Scientist: The target is a DUF934 domain-containing protein from Rhodocyclales.

Target sequence: MAPLIDQHGLVRSDPWRCIGSAEELDEACKADNQHLILSVSLWQAYGQRLRERDHSVGVWLGPEDEPEQLAPVLASLPIIAVQFTTFTDGRGYSLGRILRERMGYAGEMRAVGDILRDQIYLLHKCGFSSFALRADQSPEEAVAALKDFSWSPLVGRQTGN

Starting minibinder: SKEYYLNMAYTVKTKEEVKKLLDELMREIRKAFKEGDDDYFDSIVLIFIIADRRHGGLLEEEFKKASKEVERLLNAR

The two are predicted to dock like this:
């Protein structure tokens, strides 16, 4: 089970479901899921119709997606997820900085995919506010990694002292 | 390459090996910052964070100084 972490710690109830295919969308709608994060292509095809039917709809960006295409709807998006294909892929950090710093996105920005606890500090510095870690990351280590926000000269490294 | 440094972060054992890795990482971080190569910069900073967590105890003062520099560079861009 993949840990989800935000600034308050382990998130125990997450309504959001990431949807990457028409089959997954159909299944989510049959299950009456109201909180959907759509790939860009699914958002373009179905996003407005779902919002008109009272769904909460977010967008899921891969590393090759252009964030500027979200500009017309950015203020209305409750969540944007950025997918990391590998944890060392720098493009996800750049997408985060562009969305948060250049485009002024104010909602929840979630790192998803190949996300390790070691990345939480850097992701936060790039504007991410929640972190969906790989399933092989332990919940205990993920919560402990949240305390790495004290990785600064003013607070120092987390040492347990 | 970033893959080389990642492998080294997981495999180095001795104080000498860790010192060499730290010096190489800091050279790459400074170069990426100067060149404005943000994607590579973030990749190597992540590898530095991994190295610090795994090996920082072998070279506490050197990693402390490096961490302050990395944080300054992160805040400056």
């Amino acid at each position: 089970m993949a840990p989800l972490i935000d600034q308050h710690g382990l998130v125990r109830s997450d309504p959001w479901r990431c949807i990457g295919s028409a089959e997954e969308l159909d299944e989510a709608c049959k299950a009456d899921n109201q909180h959907l994060i759509l790939s860009v292509s699914l958002w373009q095809a179905y996003g407005q119709r779902l919002r008109e039917r009272d769904h909460s709809v977010g967008v899921w960006l891969g590393p090759e997606d252009e964030p500027e295409q979200l500009a017309p709807v950015l203020a209305s998006l409750p969540i944007i997820a950025v997918q990391f294909t590998t944890f060392t892929d720098g493009r996800g950090y750049s997408l985060g900085r562009i969305l948060r710093e250049r485009m002024g996105y104010a909602g929840e920005m979630r790192a998803v995919g190949d996300i390790l606890r070691d990345q939480i500090y850097l992701l936060h510095k790039c504007g991410f506010s929640s972190f969906a870690l790989r399933a092989d990351q332990s919940p205990e280590e993920a919560v402990a990694a949240l305390k790495d926000f004290s990785w600064s000269p003013l607070v120092g490294r987390q040492t347990g002292n | 390459s970033k893959e080389y440094y990642l492998n080294m972060a997981y495999t180095v054992k001795t104080k000498e090996e860790v010192k060499k890795l730290l010096d190489e990482l800091m050279r790459e971080i400074r170069k990426a910052f100067k060149e404005g190569d943000d994607d590579y910069f973030d990749s190597i900073v992540l590898i530095f964070i991994i190295a610090d967590r795994r090996h920082g105890g072998l070279l506490e003062e050197e990693f402390k100084k490096a961490s302050k520099e990395v944080e300054r560079l992160l805040n400056a861009r």

All structures and binding outcomes here are computed, not measured.

Should the binder swaps Leu74 to Ile and Arg77 to Tyr go into affinity maturation?

Colleague: No, they are predicted to weaken binding. Leu74 grazes the target's Tyr121 and Leu122, whereas Ile74 rests against its Lys125. Tyr77 removes a like charge beside target Arg97 and packs there, but binder Asp38 loses its salt bridge to that arginine. The starting design stays.

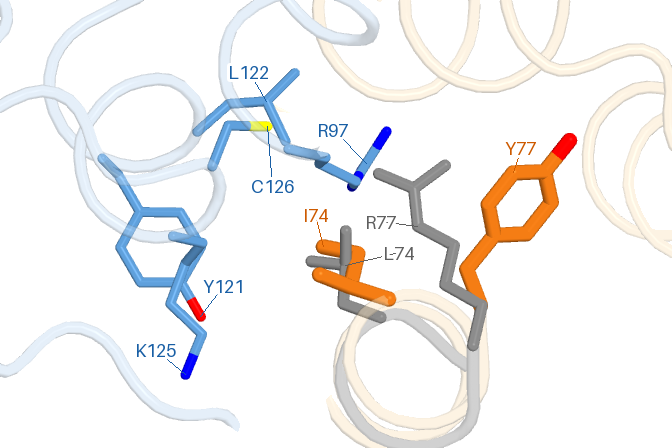
Leu74 to Ile and Arg77 to Tyr with target Arg97, Tyr121, Leu122 and Lys125, old side chains in gray, new in orange and target residues in blue. Throughout, dashed lines are the polar contacts of just the one model drawn; some don't hold up in repeat predictions, and the text doesn't count them.

Scientist: Could Asp38 to Gln with Glu71 to Gln boost affinity?

Colleague: No, predicted binding falls sharply. Asp38 pairs with target Arg97, and Glu71 lies against target Pro153. Both swaps remove a negative charge, but the variant has no reliable placement to show which matters.

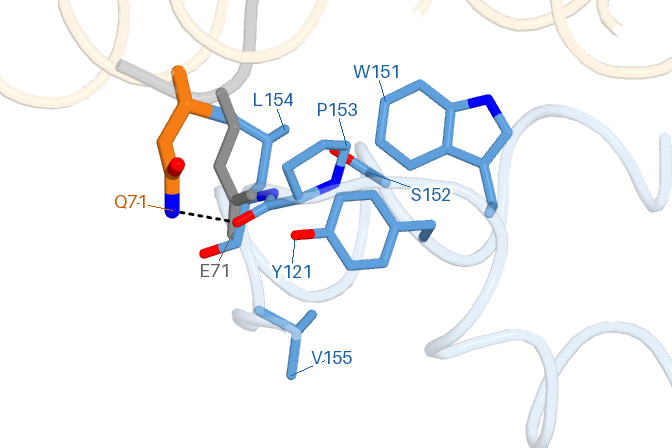
Glu71 to Gln, with target Tyr121 and Pro153.

Scientist: How would you sort Leu46 to Tyr with Ile49 to His: stronger, weaker or unchanged?

Colleague: Much weaker, as modelled. Leu46, in helix 3, nestles among target Phe87, Thr88, Asp118 and Gln119, while Ile49 only brushes the surface. Tyrosine may be too bulky there, though no dependable complex emerges to confirm it.

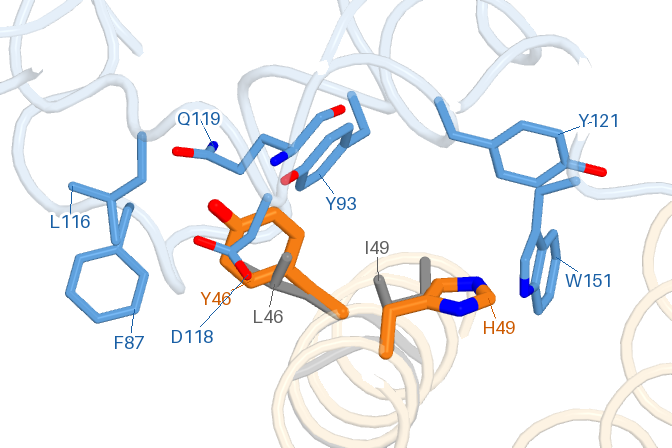
Leu46 to Tyr and Ile49 to His laid onto the earlier pose, with target Phe87, Asp118 and Gln119.

Scientist: What would you anticipate from Phe48 to Asn with Asp52 to Leu?

Colleague: A predicted improvement. Asp52 hardly reaches target Arg157, whereas Leu52 packs against target Leu154, and binder Arg53 settles against target Asp118. Position 48 makes no lasting contact either way. The new hydrophobic contact plausibly helps, outweighing binder Asp42's lost salt bridge to target Arg97, but neither swap is tested alone. Both carry forward in the best design so far.

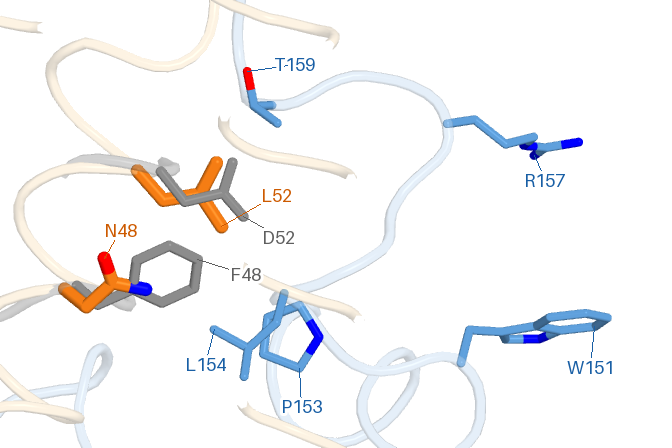
Asp52 to Leu and Phe48 to Asn, with target Leu154 and Arg157.

Scientist: With Lys2 to Leu and Leu74 to Phe, would the binder hold on more firmly?

Colleague: No, far less firmly in the prediction. Lys2 hydrogen-bonds to the backbone of target Thr88, which leucine's side chain cannot do. Phe74 turns glancing contacts into packing against target Leu122, Lys125, Cys126 and Trp151, yet binder Leu6, Leu46 and Ile49 each lose packing. A local gain may come at the expense of the wider fit.

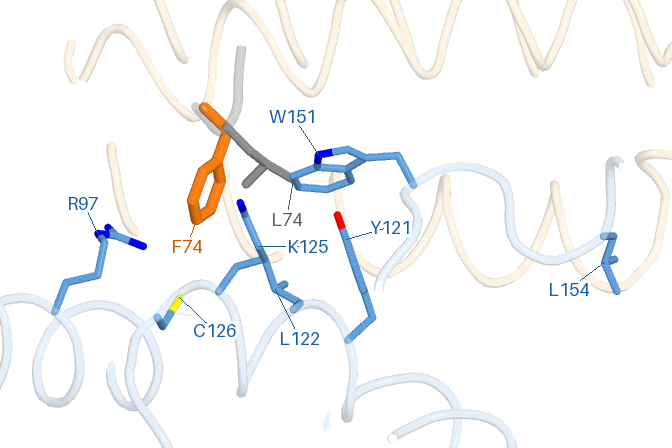
Leu74 to Phe, with target Leu122, Lys125, Cys126 and Trp151.

Scientist: How does Asp39 to Tyr with Lys68 to Phe look for binding?

Colleague: Very poor, with a large predicted decline. Asp39 sits against target Gly90 and Arg91 and hydrogen-bonds to Ser94; binder Lys68 touches target Val155. Aromatic rings may crowd these sites, but the variant's position is too uncertain to tell.

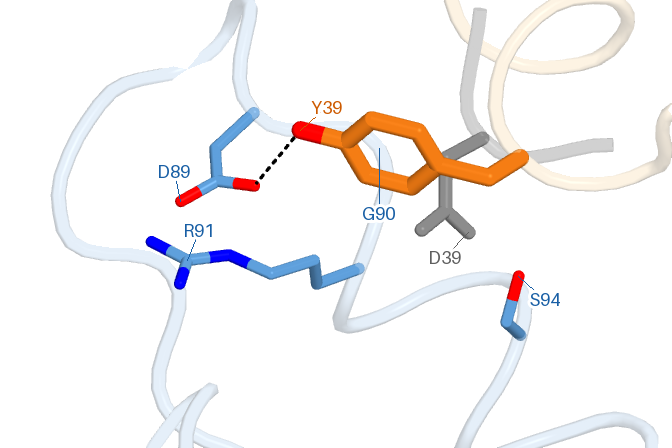
Asp39 to Tyr, with target Gly90, Arg91 and Ser94.

Scientist: Do Ile50 to Tyr and Arg53 to His belong in affinity maturation?

Colleague: No, they are expected to undermine binding badly. Ile50 contacts target Phe87 and Asp118, and binder Arg53 forms a salt bridge with that aspartate. Histidine, shorter and mostly neutral, would probably lose the pairing, although there is no trustworthy pose to inspect.

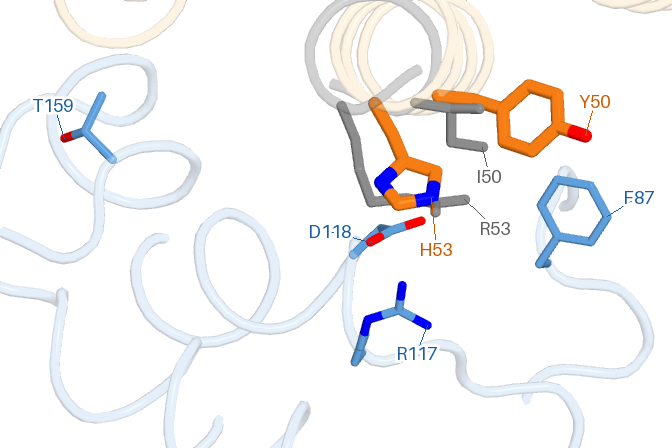
Arg53 to His and Ile50 to Tyr, with target Phe87, Arg117 and Asp118.

Scientist: Could Leu52 to Thr with Glu71 to Gln strengthen binding?

Colleague: No, computed binding drops. The smaller Thr52 gives up target Leu154, and Gln71 loses the glutamate's hydrogen bond to target Tyr121. The binder shifts, and its Ile49 and Ser67 also let go of Leu154, suggesting that this patch helps seat it.

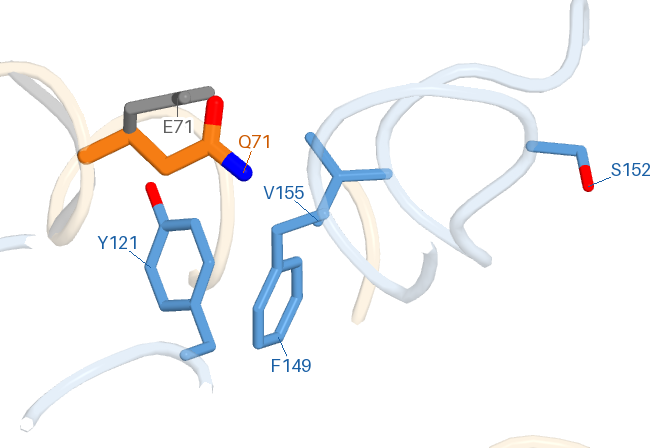
Glu71 to Gln, with target Tyr121 and Val155.

Scientist: Which bin suits Asp39 to His with Phe63 to Tyr: stronger, weaker or no change?

Colleague: Far weaker, by prediction. His39 keeps the aspartate's contacts. Tyr63 reaches further than phenylalanine, packing against target Pro153 and Leu154 and hydrogen-bonding to the proline's backbone. Those contacts don't explain the decline, though losses elsewhere may contribute, including binder Ser43's bond to the backbone of target Gly90.

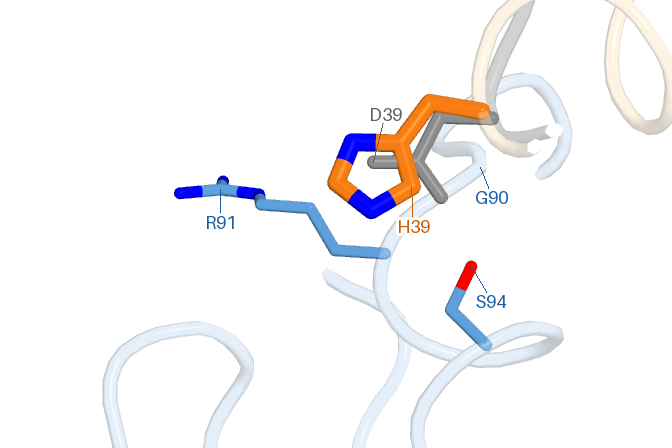
Asp39 to His, with target Gly90, Arg91 and Ser94.

Scientist: What do you expect from Asp42 to Ser with Ser67 to Asp?

Colleague: A steep decline in modelled binding. Ser42 still touches target Tyr93, but Asp67 loses serine's hydrogen bond to the backbone of target Leu154. The binder moves, and its Ile49 and Val70 leave that leucine. A charge may be unwelcome on this hydrophobic patch.

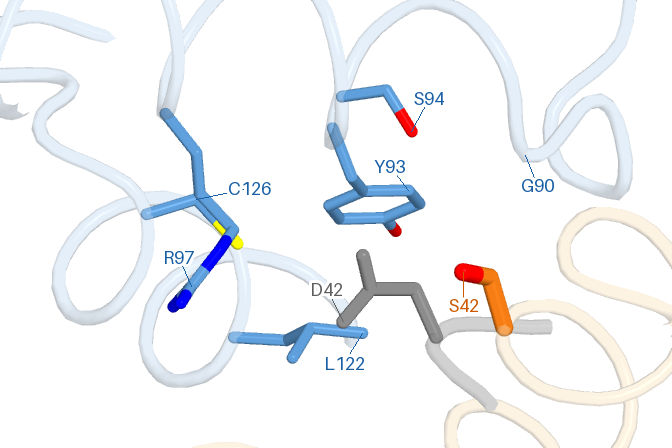
Asp42 to Ser, with target Tyr93 and Arg97.

Scientist: Would Asp42 to Phe with Arg77 to Gln give a firmer hold?

Colleague: Yes, the predicted hold is firmer. Asp42 packs only against target Tyr93, while Phe42 also reaches the target's Gly90, Leu122 and Cys126, apparently filling a largely hydrophobic hollow. Gln77 replaces a like-charge encounter with target Arg97 by a hydrogen bond. Either swap could be responsible, and the gain comes despite binder Asp38 losing its salt bridge. Both join the best design so far.

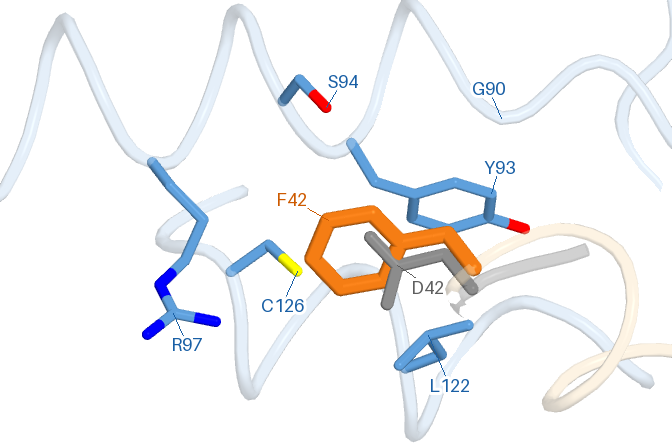
Asp42 to Phe, with target Gly90, Tyr93, Leu122 and Cys126.

Scientist: How do Leu6 to Tyr and Tyr10 to Asp look?

Colleague: Poor; predicted binding deteriorates. In helix 1, Leu6 covers target Phe87 and Thr88, but Tyr6 keeps only Phe87. Asp10 loses the tyrosine's faint touch on that ring. Thinner coverage of this target loop may be the cost.

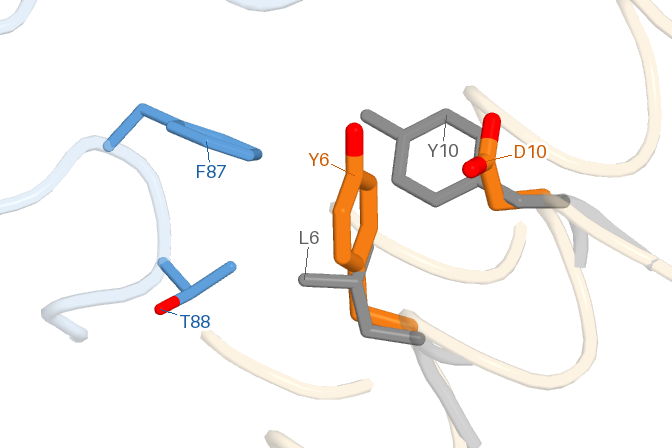
Leu6 to Tyr and Tyr10 to Asp, with target Phe87 and Thr88.

Scientist: Should Tyr10 to Gln and Ser43 to Asp go forward?

Colleague: No, they greatly reduce computed binding. Ser43 hydrogen-bonds to the target backbone at Thr88 and Gly90, while Asp43 retains only the Gly90 bond. Binder Lys2 stops packing against Thr88, and Gln10 makes no stable contact. A larger, charged residue probably fits poorly so close to the loop.

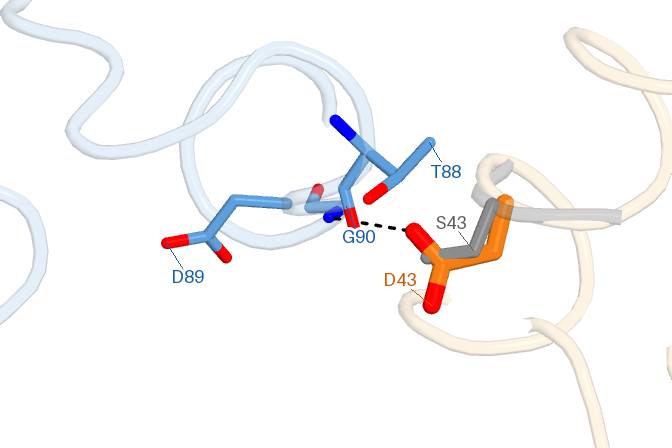
Ser43 to Asp, with target Thr88, Asp89 and Gly90.

Scientist: Could Lys68 to Glu with Glu71 to Asp raise affinity?

Colleague: No, it is predicted to stay about level. Position 68 has no persistent contact before or after, and Asp71 preserves the hydrogen bond to target Tyr121, so a shorter acid seems sufficient. Neither swap is kept.

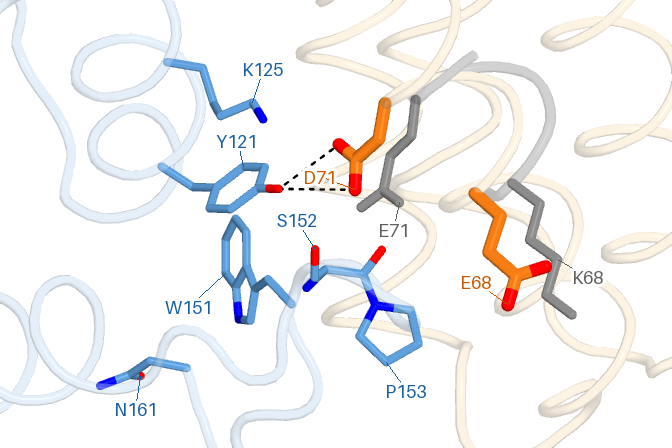
Glu71 to Asp and Lys68 to Glu, with target Tyr121 and Lys125.

Scientist: Stronger, weaker or unchanged for Glu60 to Pro with Asn75 to Asp?

Colleague: Essentially unchanged in the model. Position 60 goes from no steady contact to skimming target Gln158. Asp75 turns a light touch on target Lys125 into a salt bridge, perhaps worth little against competing water. The best design so far stands.

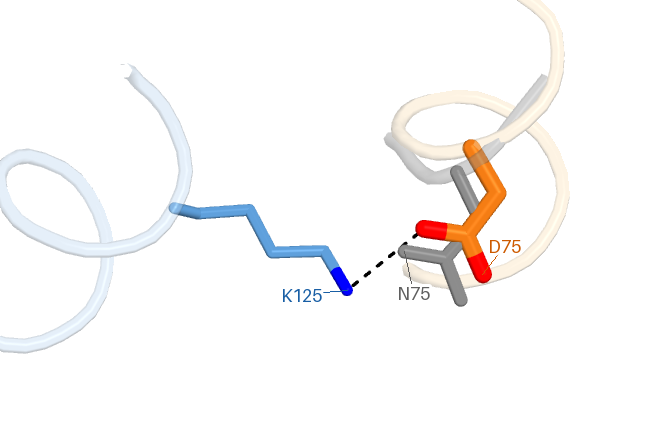
Asn75 to Asp, with target Lys125.

Scientist: What would you anticipate for Leu46 to Lys with Lys64 to Ile?

Colleague: A large predicted decline. Leu46 lies against target Phe87 and Gln119, while binder Lys64 has no regular partner. Burying a charge at 46 is the likelier problem, but without a credible pose that remains an inference.

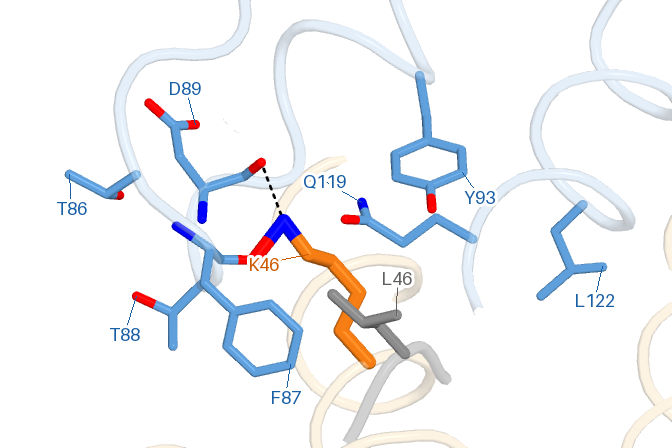
Leu46 to Lys, with target Phe87 and Gln119.

Scientist: Would the binder grip more tightly with Phe42 to Leu and Lys64 to Gln?

Colleague: No, the modelled grip is looser. Leu42 keeps target Tyr93 but trades Gly90, Leu122 and Cys126 for the polar Ser94 and Arg97. Binder position 64 still has no lasting contact, which suggests that the ring's reach is what is missed.

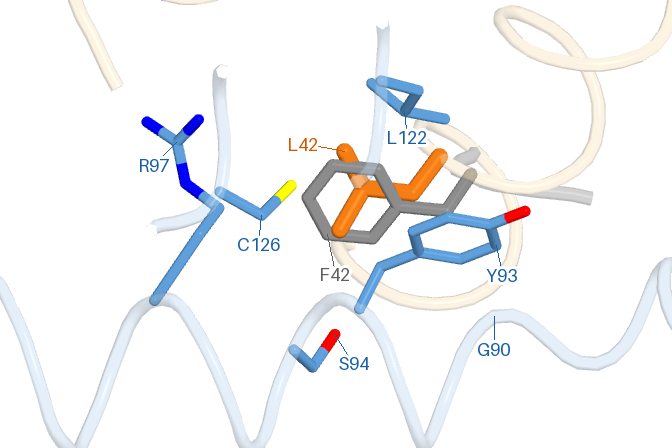
Phe42 to Leu, with target Tyr93, Ser94, Arg97, Leu122 and Cys126.

Scientist: How does Phe42 to Arg with Lys68 to Leu look?

Colleague: Very poor; expected binding falls steeply. Lys68 has no steady contact to lose, whereas Arg42 would bring a positive charge into the ring's hydrophobic site, near target Arg97. That mismatch is plausible, though no convincing bound arrangement emerges.

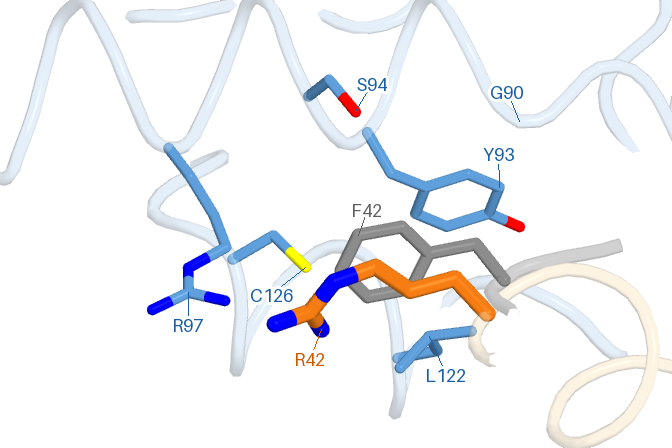
Phe42 to Arg, with target Tyr93, Arg97 and Leu122.

Scientist: Which design is best overall?

Colleague: The one carrying Asp42 to Phe, Phe48 to Asn, Asp52 to Leu and Arg77 to Gln. It is predicted to bind far better than the start, with a confidently modelled interface.

Final sequence: SKEYYLNMAYTVKTKEEVKKLLDELMREIRKAFKEGDDDYFFSIVLINIIALRRHGGLLEEEFKKASKEVERLLNAQ

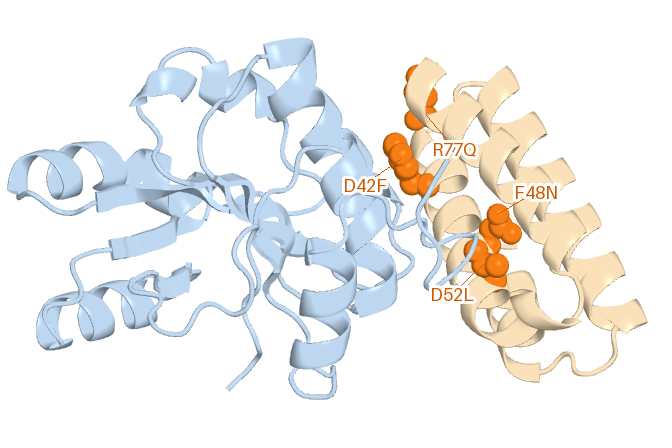
The final complex, with the target pale blue, the binder pale orange and side chains that differ from the start as orange spheres.

Scientist: What does this target want from a binder?

Colleague: The predictions favor a hydrophobic face on helix 3: phenylalanine at 42 against target Tyr93, Leu122 and Cys126, valine at 45 against Leu122, leucine at 46 against Phe87, and isoleucine at 50 beside Asp118. Leucine also looks useful at 52, though its contact with target Leu154 is not among those of the final interface.

Around that face, they favor binder Lys2 and a small Ser43 bonding to the target's loop backbone, Leu6 covering that loop, and Asp39 bonding to target Ser94. Further along the binder, they favor serine at 67 beside target Leu154, an acid at 71 for Tyr121, leucine at 74 for Leu122, and neutral glutamine at 77 for Arg97.

They argue against charges at 42, 43, 46 or 67, and against aromatic replacements at 6, 39, 46, 50 or 74. Because the swaps come in pairs, each single-position preference is an inference. Overall, the predictions favor added packing that preserves the hydrogen bonds to the target's loop backbone.